# Tuning a minibinder against a Micromonospora 4'-phosphopantetheinyl transferase

The binder covers a broad surface of this 4'-phosphopantetheinyl transferase family protein. Its first helix lies against an aromatic-rich helical patch, its second helix crosses a sheet, and its third strand pairs with target strands on both sides.

Target sequence: MGVAPQELTWHRGRHGKPALTGRWAGLQTSLSYSGDLVAVAVSEGRAVGVDIQHPSPGRDPVPLARRFFHPEEARHVAAGTDLGERAARFTRLWARKEAVVKAAGGRLWPNLAVPVHRGDVVRCADAAGVHRLTDVATPAAFRVAVALAGDAPYAVQSRTGLPEPEPPSAHAP

Starting binder: RRRRRRRELRNAALIREYLGPDKDIGVFGKWIGPDPDSDRIDRFALRRLLAFVEESGGRPSPDRVWLLVLRVPRRRRRRLR

Co-folded model of the target and the binder:
């Protein structure tokens, strides 16, 4: 049985996440925007965070990594062989940090130095419990990361639908 | 007293200069105030993801995350000001 287009009712909770109704009530959700892309994720029973981020390869991220990230992460970013690789490394870590903090319901700033470059199970500085991260393969330079509450393994069933038909709610110019 | 807020605002400006001026730096999908376009886009994305779940013959479970990346229209989109 499919989802009728008008059955999705939503309320934004304290963190701005949609709350679904009907047969989907109780699912955990997360959304993230970068440029004209959106990443959207759902899970059952475990808080979820998703982040999508395009790199900025024309600027060196090493000073930002040294300032804000764990020292080993800054070394990892700096070990990239050119600006493109350093941007890719920074962007991956950024997406992982955003995803785990969103899943945990924490604040970004206290957690930027929490290392996410090794190991997938992370404890945020300002939230209880641990979360498991997953990098999601994409066909392009942007990075997508997912985090799920708890340390239990999980699978990510994903699709990158670019381009996709637009919804009817967007009028032609 | 050095305000943590002033430091955080400066830090956010540095990061936005690198990541792009329209990047939301915030953990909670900082939807500041009601934005009809943002709600519509979120609803569109969720509807498409749930269709993907059903199309795949799948169902939500504690050991699986369903994820979709979509292109969304950006015309007349307003970010935080």
């Amino acid at each position: 049985m499919g989802v009728a287009p008008q059955e999705l009712t939503w309320h934004r909770g304290r963190h701005g996440k949609p709350a679904l109704t009907g047969r989907w009530a109780g699912l955990q959700t997360s959304l993230s925007y970068s440029g004209d892309l959106v990443a959207v994720a759902v899970s059952e029973g475990r808080a979820v965070g998703v982040d999508i981020q395009h790199p900025s390869p024309g600027r060196d991220p090493v000073p930002l990594a040294r300032r804000f990230f764990h020292p080993e992460e800054a070394r990892h970013v700096a070990a990239g062989t050119d600006l493109g690789e350093r941007a890719a490394r920074f962007t991956r870590l950024w997406a992982r940090k955003e995803a785990v903090v969103k899943a945990a319901g924490g604040r970004l700033w206290p957690n930027l130095a929490v290392p996410v470059h090794r190991g997938d199970v992370v404890r945020c500085a300002d939230a209880a419990g641990v979360h498991r991260l997953t990098d999601v393969a994409t066909p392009a330079a942007f990075r997508v990361a997912v985090a799920l509450a708890g340390d239990a393994p999980y699978a990510v069933q994903s699709r990158t639908g670019l381009p996709e038909p637009e919804p009817p709610s967007a009028h032609a110019p | 007293r050095r305000r943590r807020r002033r430091r955080e605002l400066r830090n956010a400006a540095l990061i936005r200069e690198y990541l792009g001026p329209d990047k939301d730096i915030g953990v909670f999908g900082k939807w500041i105030g009601p934005d009809p376009d943002s709600d519509r886009i979120d609803r569109f994305a969720l509807r498409r993801l749930l269709a993907f779940v059903e199309e795949s013959g799948g169902r939500p479970s504690p050991d699986r995350v369903w994820l979709l990346v979509l292109r969304v229209p950006r015309r007349r989109r307003r970010r935080l000001r």

All structures and binding changes here are computed predictions, not experimental observations. Mutations refer to the binder, and each round is compared with the incumbent, the best design so far.

## Round 1: G26Q

G26Q, in the first strand, is predicted to boost binding and becomes the incumbent. Glycine only grazes target E98, whereas glutamine hydrogen-bonds to the backbone of target G106 and L108 and rests against R107 and L108. Its own backbone also bonds to target W109. An amide long enough to reach this exposed backbone probably explains the gain.

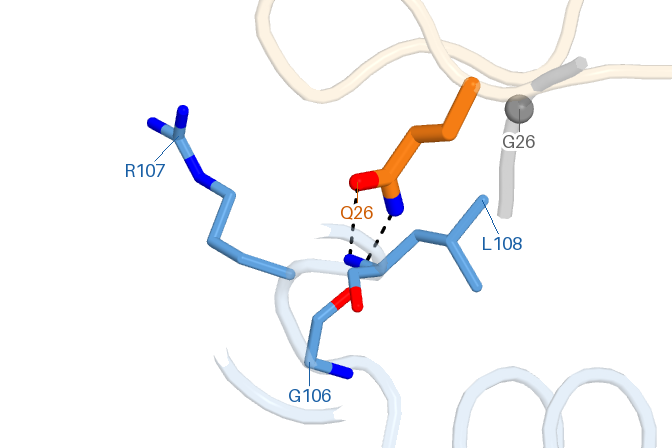
G26Q near target G106, R107 and L108, with the old side chain gray, the new one orange and target residues blue. Dashes in these pictures mark polar contacts in a single prediction; only those that persist from model to model count as bonds in the text.

## Round 2: R43L/E55Q/P60A

R43L/E55Q/P60A ranks level with the incumbent, which stays. In the second helix, leucine preserves the contact with target W10, while glutamine gives up the salt bridge to target R159. The loop alanine touches target E44 instead of L27. That salt bridge looks dispensable in this combination.

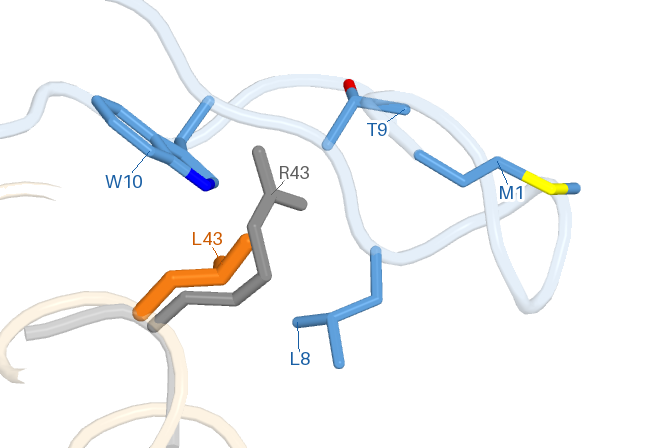
R43L beside target L8, T9 and W10.

## Round 3: L14E/W31R/D39E

L14E/W31R/D39E underperforms in silico and is dropped. Binder E14 gains a salt bridge to target R67, but E39 loses one to target R12. In the second strand, arginine abandons tryptophan's contacts with target E98, K102 and L108 and approaches R12. Lost packing and charge repulsion are plausible costs, though neither is isolated.

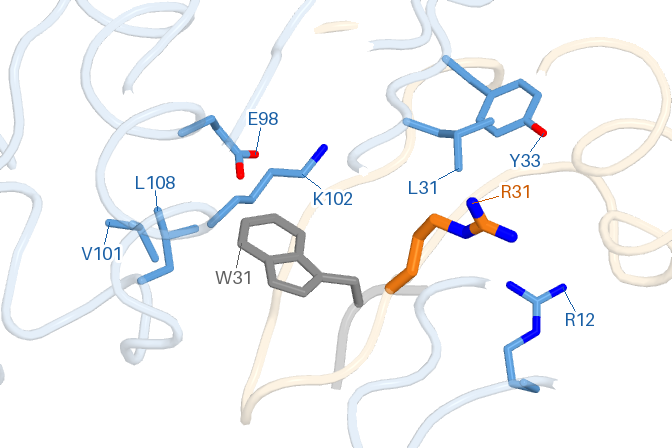
W31R with target R12, Y33, E98, K102 and L108.

## Round 4: E8N/L19V/R64Q

E8N/L19V/R64Q scores below the incumbent. The shorter asparagine in the first helix loses the hydrogen bond to target W109, and the third-strand glutamine loses the one to target Q157. Valine still reaches target Q53 and W94, but offers less nonpolar surface. Any of these could contribute.

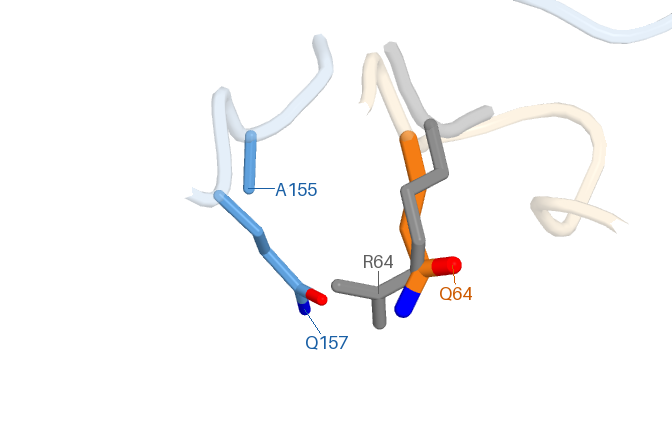
R64Q beside target A155 and Q157.

## Round 5: R75F

R75F leaves predicted binding essentially unchanged and is not kept. Neither side chain at this third-helix position makes lasting contact with the target, so the aromatic ring apparently has nothing to bury against.

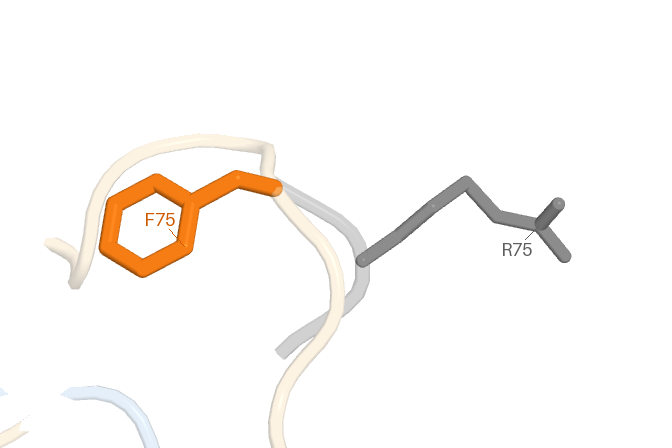
R75F, with the old binder overlaid on the new pose and no target residue close enough to draw.

## Round 6: V69I

V69I ties with the incumbent, so valine stays. Both residues pair the third strand with the backbone of target R159 and G161 and touch F142 and T160. Isoleucine loses contact with target I52, and its extra carbon finds no new partner.

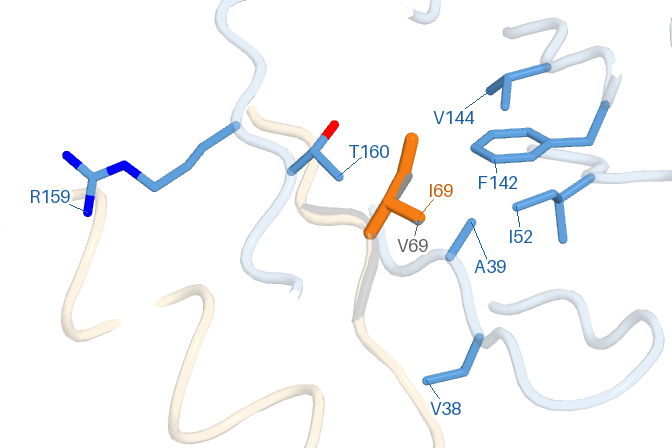
V69I among target I52, F142, R159 and T160.

## Round 7: Y18H/L19M/Q26M

Y18H/L19M/Q26M is predicted to destabilize the complex and is discarded. The smaller histidine loses tyrosine's hydrogen bonds to target S56 and its contacts with P61 and F90. Binder M19 trades target Q53 for F90. Binder M26, lacking an amide, forfeits the bonds to target G106 and L108. The losses at binder positions 18 and 26 are the likeliest causes.

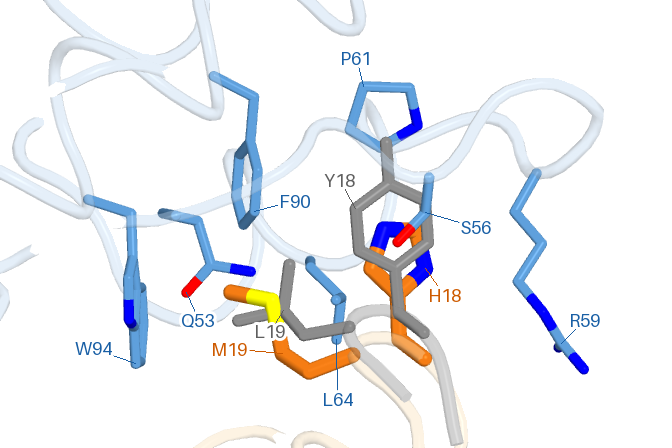
Y18H and L19M among target Q53, S56, P61, L64, F90 and W94.

## Round 8: L46H/S61D/L67S

L46H/S61D/L67S makes no clear difference in silico, and the incumbent holds. Histidine stays against the target's sheet and adds a hydrogen bond to T29, while the loop aspartate loses a backbone bond to target E44. Binder S67 keeps the strand pairing but exchanges packing against target V136, V156 and S158 for a bond to V40's backbone. Gains and losses may cancel.

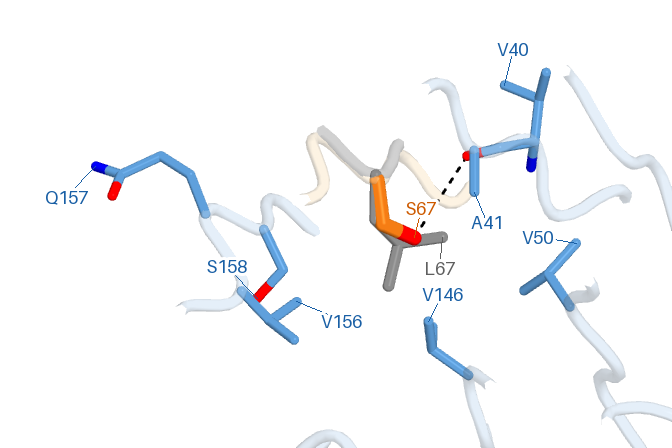
L67S near target V40, V156, Q157 and S158.

## Round 9: W31Y

W31Y scores about the same as the incumbent and is set aside. Tyrosine still lies against target E98 and K102, losing L108 but hydrogen-bonding to E98. Either aromatic ring seems to suit this site.

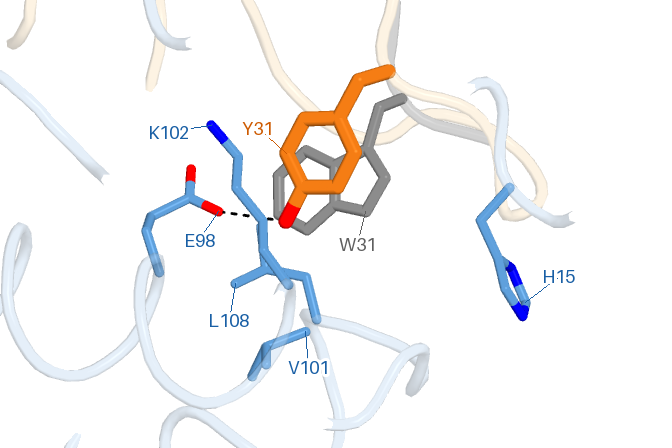
W31Y beside target E98, K102 and L108.

## Round 10: A12R/L49R/R77L

A12R/L49R/R77L ranks far worse and is rejected. Binder position 12 loses its contact with target W109. Binder R49 puts a charge against target V40 and V42, a nonpolar surface better suited to leucine. Binder position 77 stays clear of the target, so the arginines are the main suspects, though their effects cannot be separated.

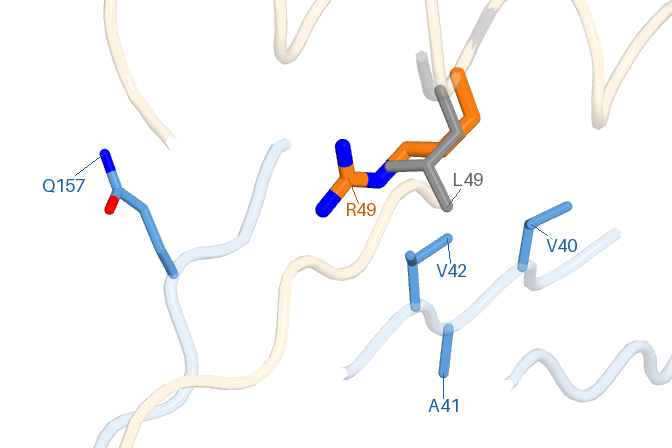
L49R against target V40, A41 and V42.

## Round 11: D39E

D39E alone is neutral in silico and is not adopted. The longer acid in the second helix touches target W10 instead of forming a salt bridge with R12. This suggests that the other mutations in round 3 drive that decline.

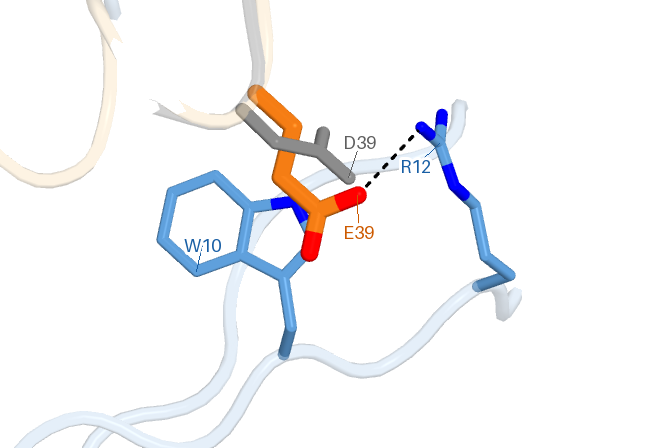
D39E beside target W10 and R12.

## Round 12: D39T

With D39T, the design ranks no better or worse, and aspartate stays. Threonine also exchanges the salt bridge to target R12 for contact with W10, so a negative charge appears unnecessary here.

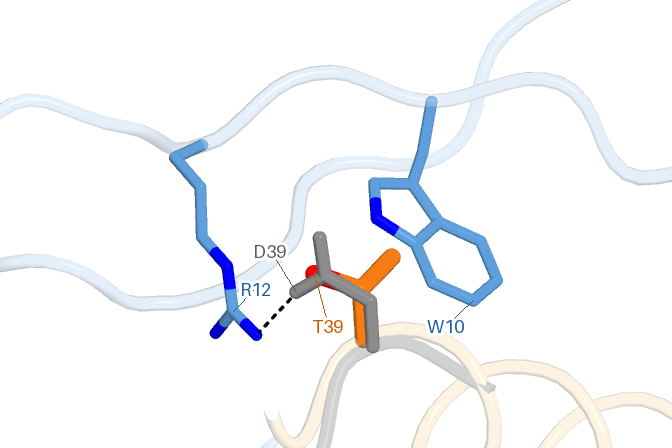
D39T beside target W10 and R12.

## Round 13: D39Q/R43E/R76N

D39Q/R43E/R76N scores on a par with the incumbent, which remains. Glutamine touches target W10 and R12 without a salt bridge. Glutamate keeps arginine's contact with target W10 and adds a hydrogen bond to it, so even charge reversal seems tolerated. Binder position 76 has no stable target partner before or after.

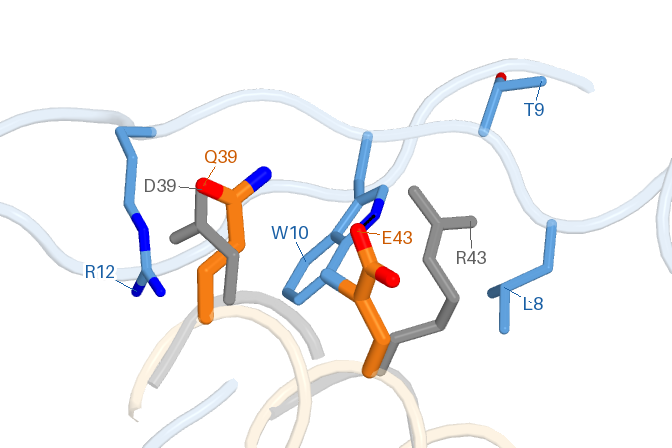
R43E and D39Q near target L8, T9, W10 and R12.

## Round 14: L19F/P62S/V72I

L19F/P62S/V72I outperforms the incumbent in silico and replaces it. Phenylalanine retains target Q53 and W94 and also reaches F90, while neighbouring binder Y18 gains a bond to target R59's backbone. In the loops, binder S62 keeps the backbone bond to target R46, and binder I72 keeps the contacts with target D36 and V38. Fuller aromatic packing is a plausible explanation, but L19F is never tested alone.

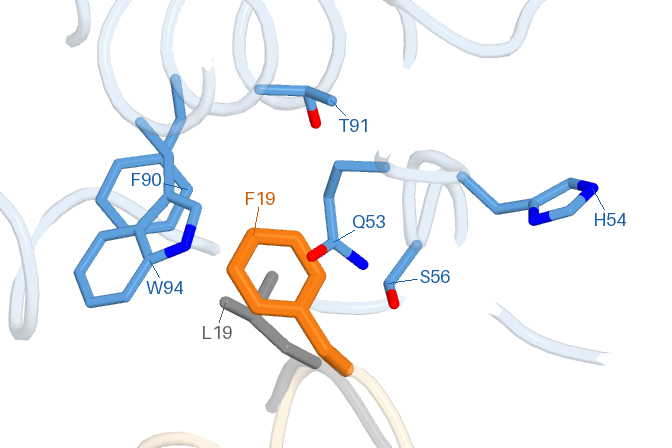
L19F among target Q53, F90 and W94.

## Round 15: E17K/Y18K/D22Y

E17K/Y18K/D22Y is predicted to diminish binding and is not carried forward. Binder position 17 remains at the fringe of target R59, and position 22 keeps its contacts with target G35. Binder K18 still touches target L64 but loses tyrosine's packing against S56, R59, P61 and F90. As in round 7, removing the tyrosine is a likely cost.

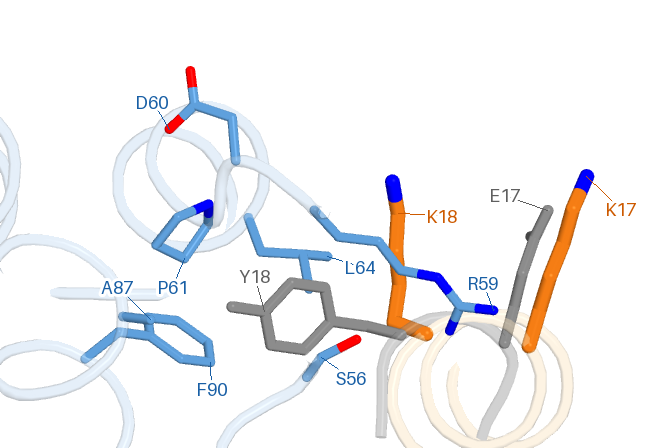
Y18K and E17K near target S56, R59, P61, L64 and F90.

## Round 16: R48Q/E54R/S61T

R48Q/E54R/S61T ranks alongside the incumbent without displacing it. Binder position 48 has no lasting target contact either way. Binder R54 turns a salt bridge with target R23 into a like-charge encounter and loses W24, while binder T61 gains a backbone bond to target E44. The contacts do not clearly explain why the reversal is tolerated.

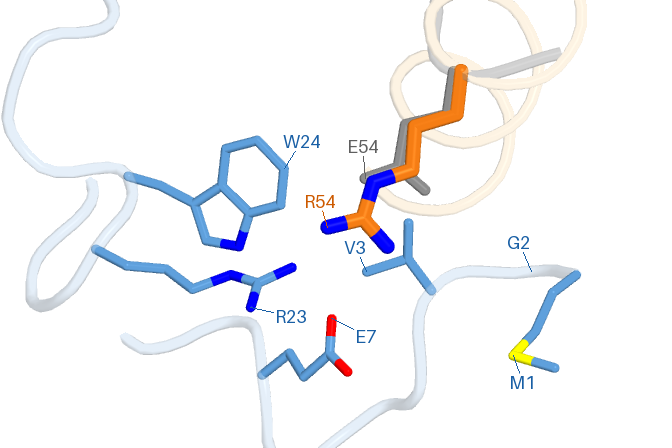
E54R near target R23 and W24.

## Round 17: V69I

V69I, now on the round 14 design, yields no appreciable predicted change and is left out. Isoleucine keeps target I52 and T160, loses L37 and adds a backbone bond to G161. The two branched side chains look interchangeable.

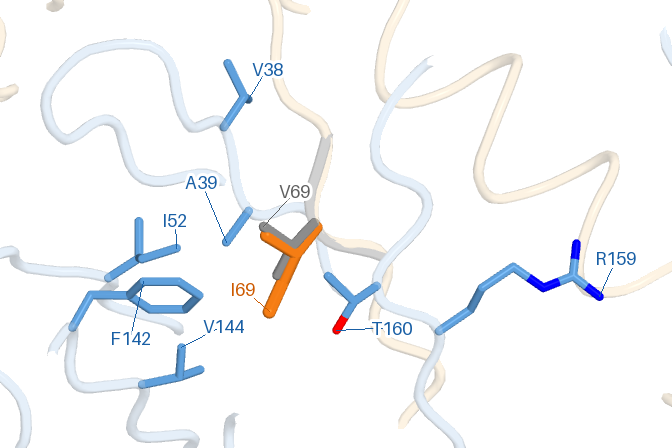
V69I among target I52, R159 and T160.

## Round 18: I15L/Q26N/L68T

I15L/Q26N/L68T scores below the incumbent and is dropped. Leucine preserves the contacts with target F68, W94 and W109. Threonine keeps the strand pairing with target V40, swapping packing against R159 for a bond to its backbone. Asparagine, one carbon shorter than glutamine, loses the bonds to target G106, L108 and W109, suggesting that reach matters as well as the amide.

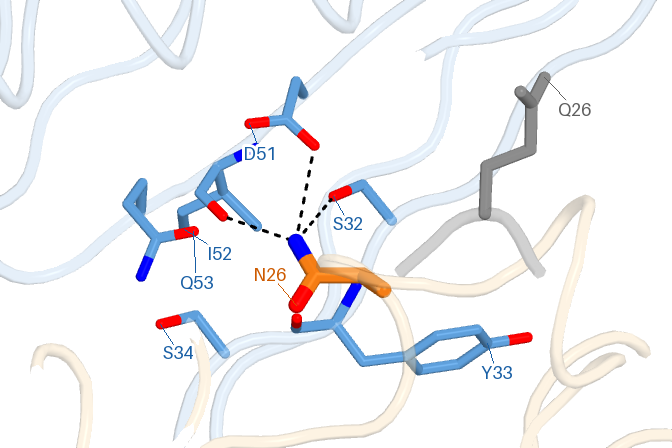
Q26N, with the old binder overlaid on the new pose, near target S32, Y33, D51 and Q53.

## What this target wants from a binder

The best design comes from round 14 and carries L19F/G26Q/P62S/V72I. It ranks better than the start and has a confidently predicted interface.

Final binder: RRRRRRRELRNAALIREYFGPDKDIQVFGKWIGPDPDSDRIDRFALRRLLAFVEESGGRPSSDRVWLLVLRIPRRRRRRLR

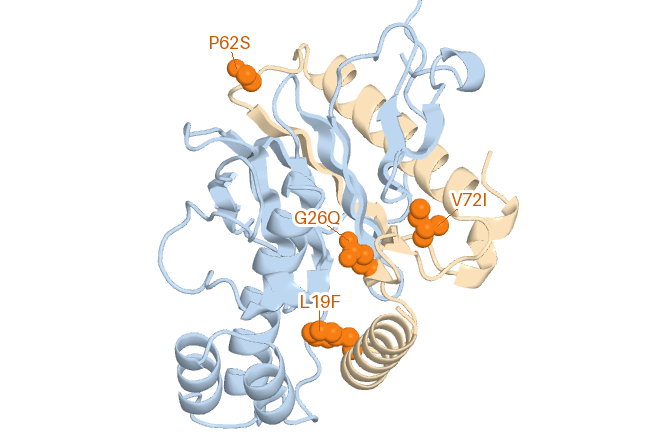
The final complex, with the target pale blue, the binder pale orange and side chains that differ from the start as orange spheres.

The predictions favor glutamine at binder position 26, bonding to the backbone of target G106 and L108. This is the only gain traced to a single mutation. They also favor a first helix with A12 and I15 against target W109, Y18 spanning target S56, P61 and F90, and, more tentatively, F19 against target F90 and W94.

Binder position 31 suits tryptophan or tyrosine, and position 49 probably needs a nonpolar side chain over target V40 and V42. The third strand's backbone pairing persists through several substitutions, with valine or isoleucine equally acceptable at binder position 69. Binder positions 39, 43, 54, 55, 75 and 76 appear permissive.

The changes to avoid, all inferred from combined mutations, are replacing binder Y18 or Q26 and placing arginine at binder positions 12, 31 or 49.